Tuning a nanobody against a bacterial methyltransferase DNA binding domain

The target was a bacterial protein containing a methylated-DNA-[protein]-cysteine S-methyltransferase DNA binding domain. The site lay along a helix near the start of the chain and on the loops beside it.

Target sequence: MLDEALIYEILSVVSEIPAGCVATYGQIAALIGRPKNARVVGRVLHGSELYGDFPCHRVVNHAGRLVPGWDAQSALLAEEGVPFRDERHVALSRCQWTP

The binder was a nanobody of 126 residues, with this starting sequence: EVQLVESGGGLVQAGGSLRLFCAASGFPVRIFRMAWLRQAPGKRREWVADITILGRTEYADSVKDRFTISRDNAKNTVSLQMNSLKPEDTAIYFCARARPFGRASPEERQAYIDYWGQGTQVTVSS

Residues are numbered sequentially along each chain, not by an antibody scheme. All structures and binding effects were computed, and none was measured.

On the target, the helix presented Tyr8, Glu9, Leu11, Ser12, Val13, Ser15 and Glu16, and the loops added Asp53, Phe54, Pro55, Trp97 and Pro99. Of the nanobody's three binding loops, CDR1 met target Tyr8 and Glu9, CDR2 gathered around target Glu16, and CDR3 reached target Tyr8 and Phe54. Each new design was made from the best design so far and compared with it.

The first design carried A98Y/F101E in CDR3. The backbone of Ala98 had hydrogen-bonded to target Tyr8, while Phe101 had only grazed target Ser15 and Phe54. Predicted binding was reduced, and the pair was dropped. The complex could not be modelled reliably, and either the added bulk or the new charge could have been responsible.

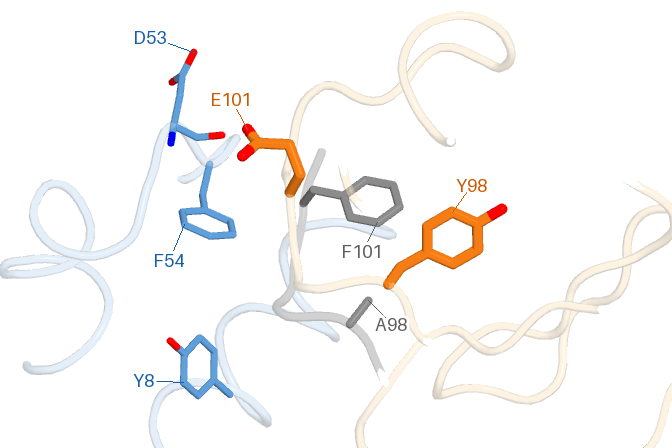
A98Y/F101E is shown near target Tyr8, Asp53 and Phe54, with old side chains in gray, new ones in orange and target residues in blue. In every panel, a dashed line is a polar contact in that particular model; the text follows the consensus of the predictions, so the two can differ.

In CDR1, I31Y replaced an isoleucine that rested against target Glu9. The mutation was predicted to weaken binding greatly. No dependable binding geometry emerged, but a tyrosine ring may simply have been too large for this spot beside the helix.

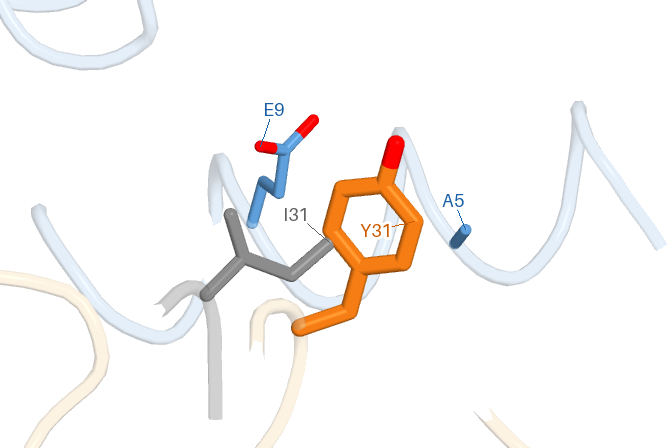
I31Y is shown with target Ala5 and Glu9.

T52N/G102L changed two loops at once. Thr52 in CDR2 had lain against target Glu16 and hydrogen-bonded to it, and Gly102 in CDR3 had brushed target Ser15. Predicted binding fell sharply. With the nanobody's placement uncertain, the loss could not be assigned to either mutation.

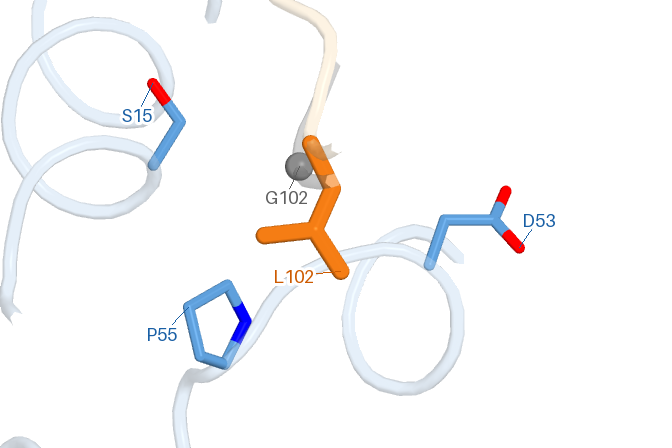
G102L is shown with target Ser15, Asp53 and Pro55.

R56Y exchanged a CDR2 arginine that formed a salt bridge with target Glu16 and a hydrogen bond to its backbone. This was predicted to impair binding severely. There was no trustworthy structure to inspect, but tyrosine has no positive charge to pair with a glutamate, so the missing salt bridge was a likely cause.

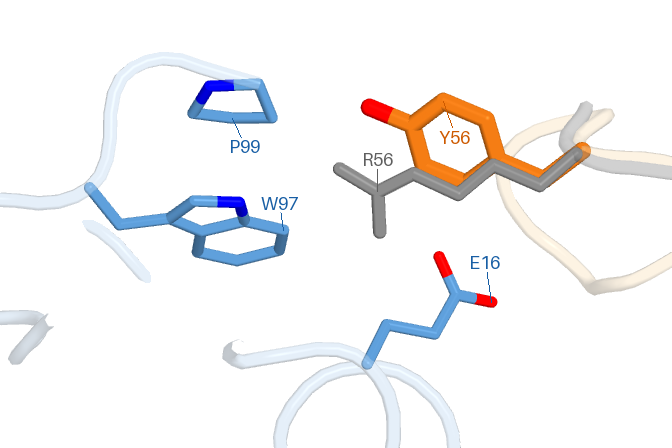
R56Y is shown with target Glu16, Trp97 and Pro99.

The next design made A98L/R103K in CDR3. Ala98 had contributed its backbone hydrogen bond to target Tyr8, whereas Arg103 had no lasting contact with the target. Predicted binding was improved, and both mutations were carried forward in the new best design so far. Neither Leu98 nor Lys103 touched the target consistently, so the contacts did not explain the gain. An effect on the shape of the loop was possible, though neither mutation could be credited alone.

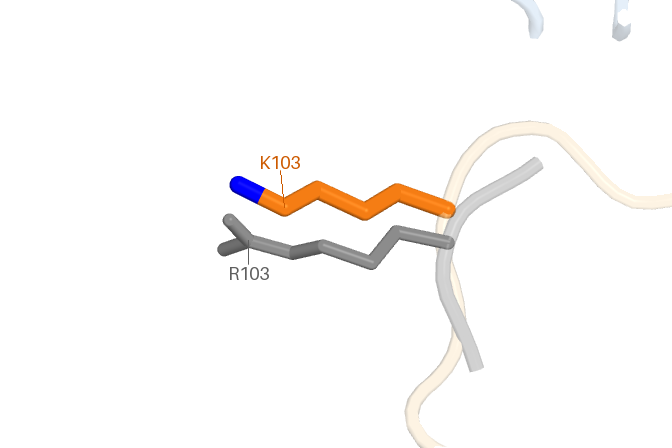
R103K is shown, with no target residue near enough to be drawn.

L54Y/P100F introduced two aromatic rings. Leu54 in CDR2 had leaned on target Glu16 and Trp97, with a hydrogen bond from its backbone to that glutamate. Pro100 in CDR3 had nestled against target Tyr8, Leu11 and Phe54. The pair was predicted to weaken binding greatly and was not kept. No convincing complex was obtained, perhaps because one or both rings crowded a surface that was already closely fitted.

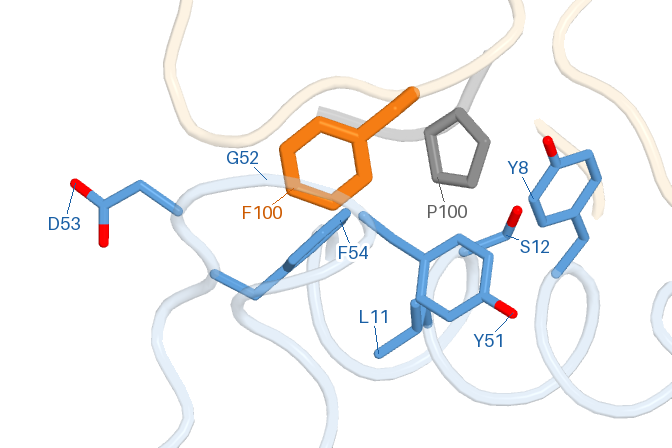
P100F, overlaid on the earlier design's pose, is shown with target Tyr8, Leu11, Ser12, Tyr51, Gly52, Asp53 and Phe54.

P100N changed only the proline that sat against target Tyr8, Leu11 and Phe54. Predicted binding was greatly reduced. The new contacts could not be established, but a polar amide was probably a poor partner for those largely hydrophobic side chains. Proline also restricts its own backbone, and the loop may have depended on that stiffness.

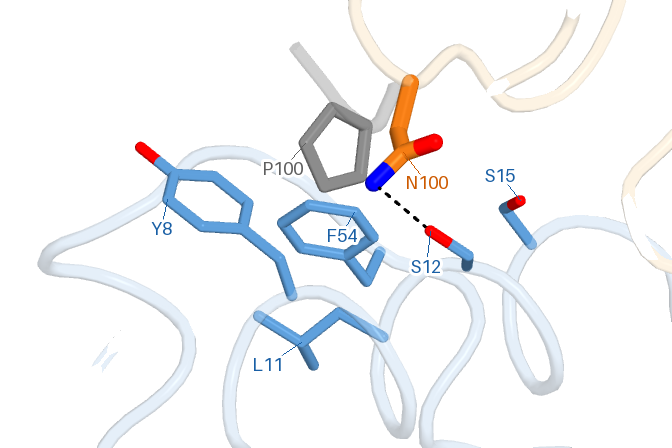
P100N is shown with target Tyr8, Leu11, Ser12, Ser15 and Phe54.

G102N added a side chain in CDR3, where Gly102 now shared a backbone-to-backbone hydrogen bond with target Asp53. The mutation was predicted to strengthen binding and joined the best design so far. Asn102 hydrogen-bonded to the backbone of target Asp53 and settled against target Phe54 and Pro55. A compact amide seemed to suit this loop because it could cover more surface while retaining a polar link. Leucine offers no side-chain hydrogen bond, although its earlier pairing with T52N prevented a direct comparison.

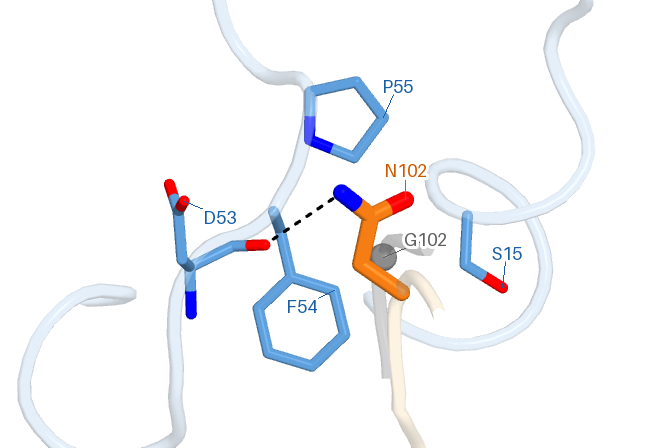
G102N is shown with target Ser15, Asp53, Phe54 and Pro55.

I31T returned to the CDR1 isoleucine that touched target Glu9. Predicted binding was improved, so the best design so far now carried I31T/A98L/G102N/R103K. Thr31 kept the contact with target Glu9, and binder Leu54 gained one with target Val13. A smaller, more polar side chain was plausibly a better neighbour for the glutamate and may have let the nanobody sit closer to the helix.

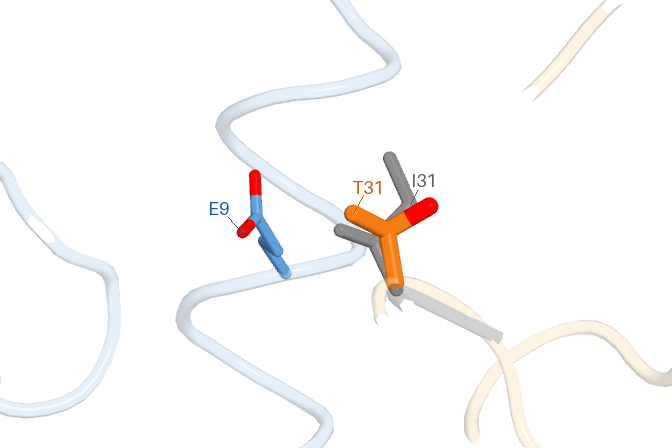
I31T is shown with target Glu9.

P100N was then tried in this new background, where the proline touched target Tyr8, Leu11, Ser12 and Phe54. Once more it was predicted to impair binding severely. The nanobody again had no well-defined placement, suggesting that the gains elsewhere had not eased its reliance on the proline.

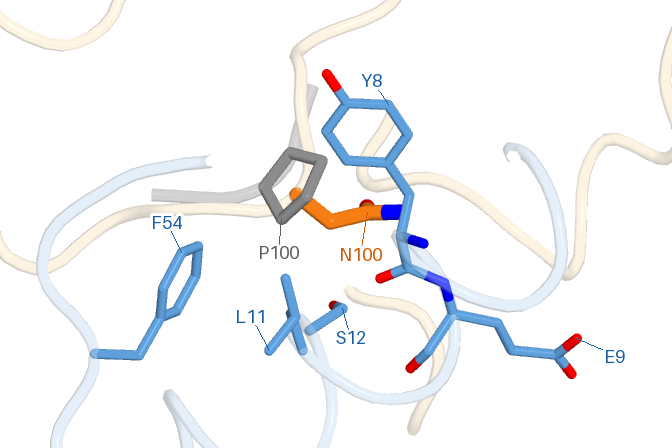
P100N is shown with target Tyr8, Glu9, Leu11, Ser12 and Phe54.

T31I/F101V restored isoleucine where Thr31 met target Glu9, and shortened Phe101, which skimmed target Ser15 and Phe54. A large reduction in predicted binding followed. Ile31 touched target Ala5 and Glu9, and its backbone hydrogen-bonded to target Ser12. However, binder Leu54, Arg99 and Pro100 lost their packing against target Val13, Tyr8 and Ser12, respectively. Undoing I31T probably accounted for part of the loss, and F101V may have added to it.

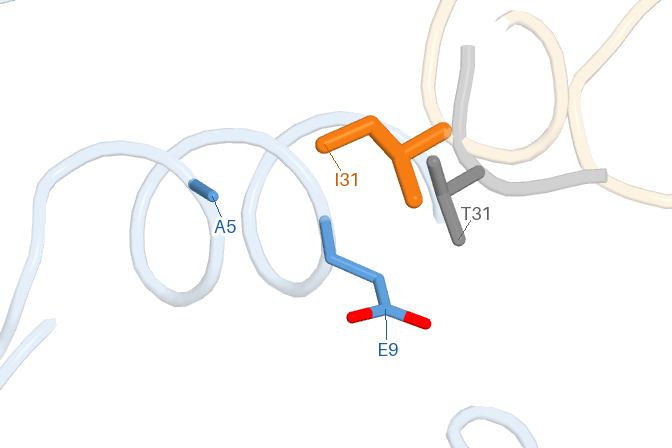
T31I is shown with target Ala5 and Glu9.

T52N, now on its own, replaced the threonine that touched and hydrogen-bonded to target Glu16. It was predicted to weaken binding greatly. Asn52 kept both interactions, and binder Arg33 even gained a salt bridge to the same glutamate, but the hydrogen bond from the backbone of binder Leu54 disappeared. The precise arrangement around target Glu16 appeared to matter more than an extra charged partner.

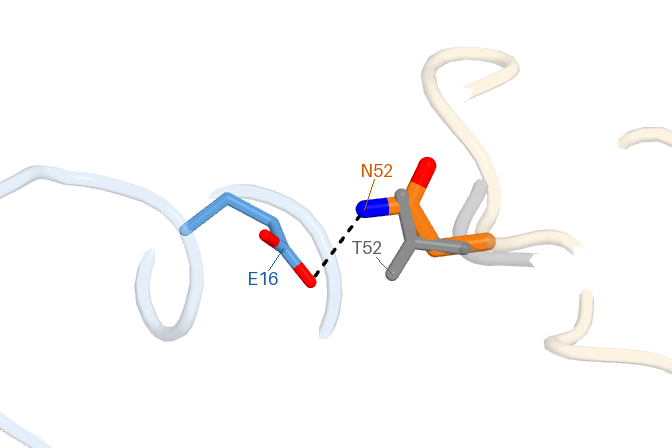
T52N is shown with target Glu16.

T31V/T52V swapped a hydroxyl for a methyl group on each of two threonines. Thr31 had contacted target Glu9, and Thr52 had touched and hydrogen-bonded to target Glu16. Predicted binding dropped steeply. Both valines still met their glutamates, but target Glu16 lost its hydrogen bonds from binder position 52 and the Leu54 backbone, and binder Asn102 no longer rested on target Asp53. Similar shape was apparently no substitute for polarity, although the two mutations could not be separated.

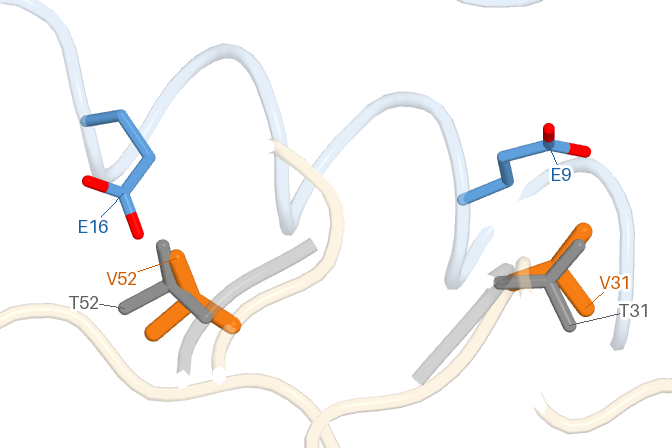
T31V/T52V is shown with target Glu9 and Glu16.

F101D put an acid in place of the CDR3 ring that lightly touched target Ser15 and Phe54. Predicted binding was greatly reduced. Asp101 made the same faint contacts and binder Asn102 picked up target Ser15, but Asn102 lost its hydrogen bond to target Asp53. Binder Leu54 also lost its contact with target Val13 and its hydrogen bond to target Glu16. The ring may have supported the loop, or a negative charge may have been unwelcome at an already acidic site.

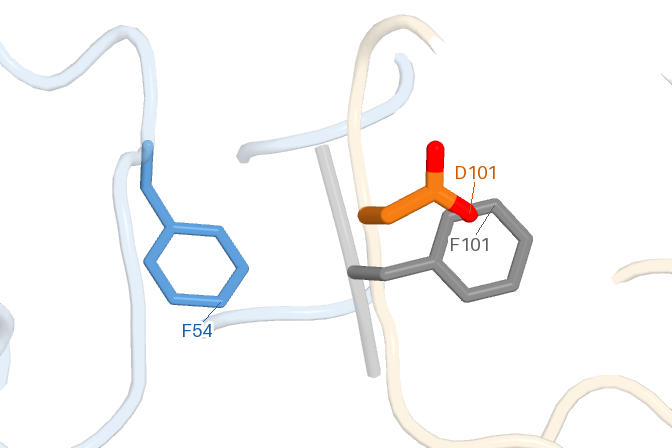
F101D is shown with target Phe54.

With T31M, a long, flexible side chain replaced the threonine beside target Glu9. The change was predicted to impair binding strongly. Met31 reached target Ala5 as well as Glu9, while binder Ile53 lost its contact with that glutamate. As with tyrosine and isoleucine, extra bulk here seemed to disturb the surrounding fit.

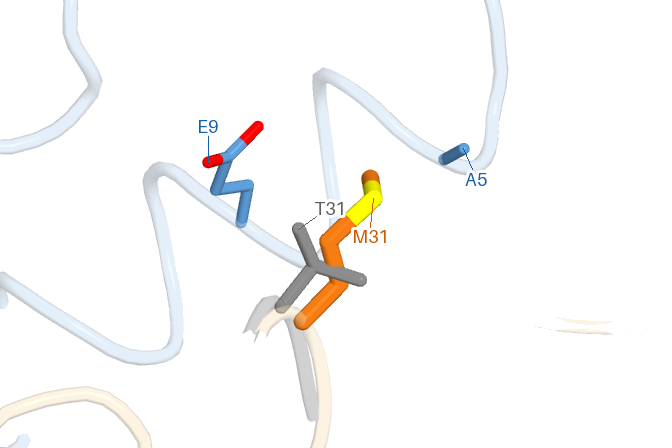
T31M is shown with target Ala5 and Glu9.

F32Y/I53N altered Phe32 in CDR1, which lay against target Tyr8, and Ile53 in CDR2, which covered target Glu9, Ser12 and Val13. Together they were predicted to weaken binding. Tyr32 preserved the aromatic contact, but Asn53 only grazed target Glu9, Ser12 and Glu16. Looser packing at binder position 53 was a plausible cause, though neither mutation was tested alone.

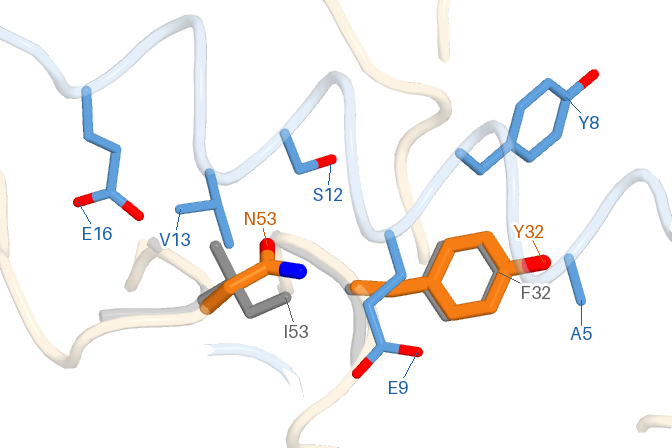
F32Y/I53N is shown with target Ala5, Tyr8, Glu9, Ser12, Val13 and Glu16.

P100A trimmed the proline that fitted against target Tyr8, Leu11, Ser12 and Phe54. Predicted binding was reduced, though less than with asparagine. Ala100 retained the same partners, and binder Phe32 gained a contact with target Ala5. A small nonpolar residue could apparently occupy the space, but probably lacked the fuller fit and rigidity of the proline ring.

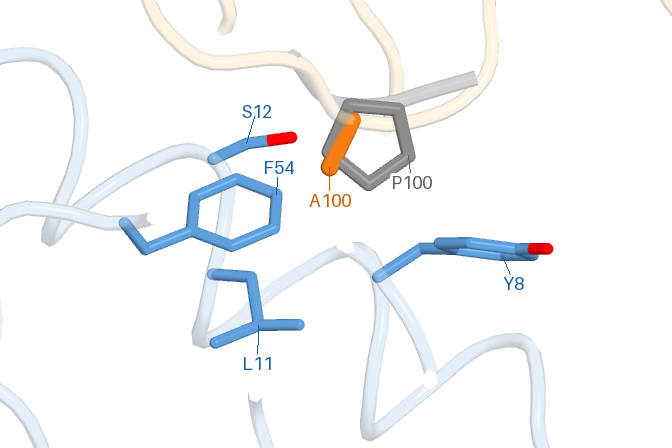
P100A is shown with target Tyr8, Leu11, Ser12 and Phe54.

P100F, this time without L54Y, placed an aromatic side chain where the proline met that same patch. Predicted binding fell sharply. No reliable arrangement of the two proteins was found, suggesting that hydrophobic character was not enough when the side chain was this large.

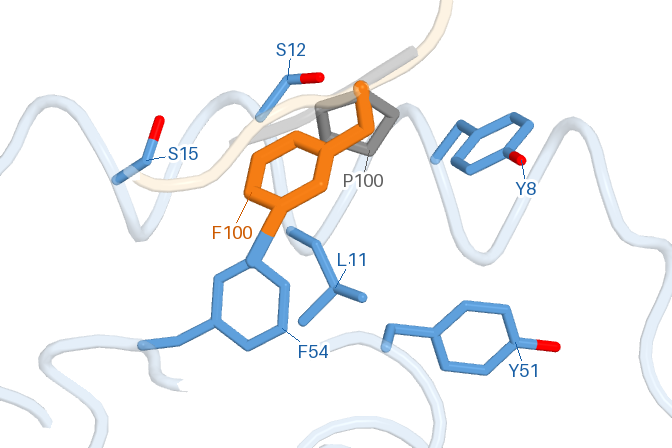
P100F is shown with target Tyr8, Leu11, Ser12, Ser15, Tyr51 and Phe54.

P100M offered a flexible hydrophobic chain to the proline's partners, target Tyr8, Leu11, Ser12 and Phe54. It too was predicted to weaken binding greatly. Its contacts remained uncertain, but the result fitted the picture of a shallow patch suited to a compact, rigid residue.

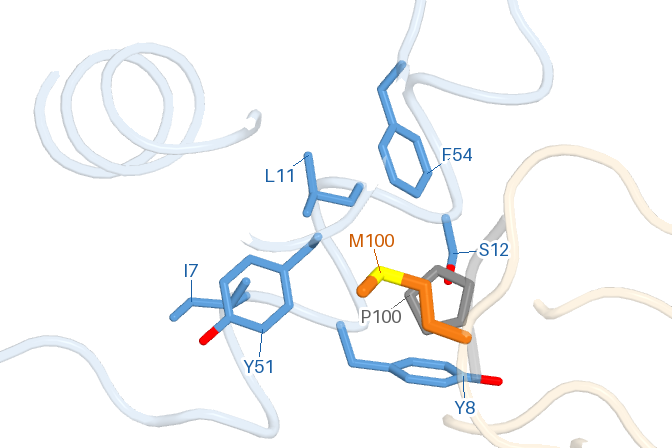
P100M is shown with target Ile7, Tyr8, Leu11, Ser12, Tyr51 and Phe54.

The best design overall carried I31T/A98L/G102N/R103K. Its predicted binding was greatly improved over the start, and its interface was modelled with confidence.

Final sequence: EVQLVESGGGLVQAGGSLRLFCAASGFPVRTFRMAWLRQAPGKRREWVADITILGRTEYADSVKDRFTISRDNAKNTVSLQMNSLKPEDTAIYFCARLRPFNKASPEERQAYIDYWGQGTQVTVSS

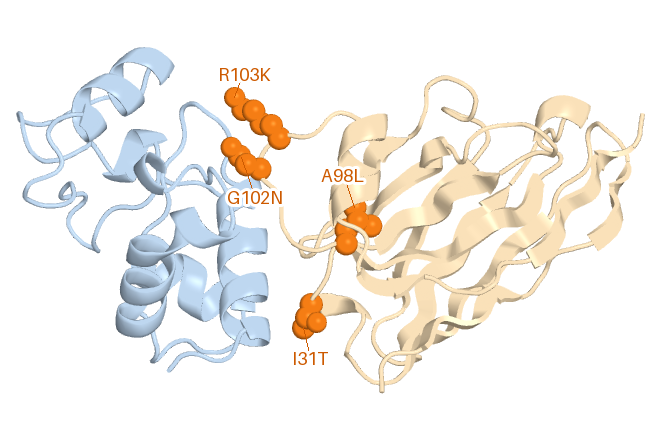
The whole final complex is shown with the target in pale blue, the binder in pale orange and the side chains of I31T/A98L/G102N/R103K as orange spheres.

Taken together, the predictions favored a binder that surrounded target Glu16 with well-placed polar partners: the hydroxyl of Thr52, the backbone of Leu54 and the positive charge of Arg56. Next to these, the aliphatic side chains of binder Ile53 and Leu54 covered target Val13, with the leucine also reaching target Trp97. Beside target Glu9, a small polar threonine was preferred at binder position 31, and binder Arg30, which was never varied, formed a salt bridge to that glutamate in the final model.

Against target Tyr8, Leu11 and Phe54, the predictions favored proline at binder position 100 over every replacement tried, with binder Phe32 and Arg99 also resting on the tyrosine. They preferred asparagine to glycine at binder position 102, where it engaged the target loop from Asp53 to Pro55, and they favored binder Leu98 and Lys103 as a pair, for reasons the contacts left open. The binder changes to avoid were bulk at position 31, a large or polar residue at 100, an acid in place of Phe101, and any disturbance of the hydrogen bonds and salt bridge around target Glu16.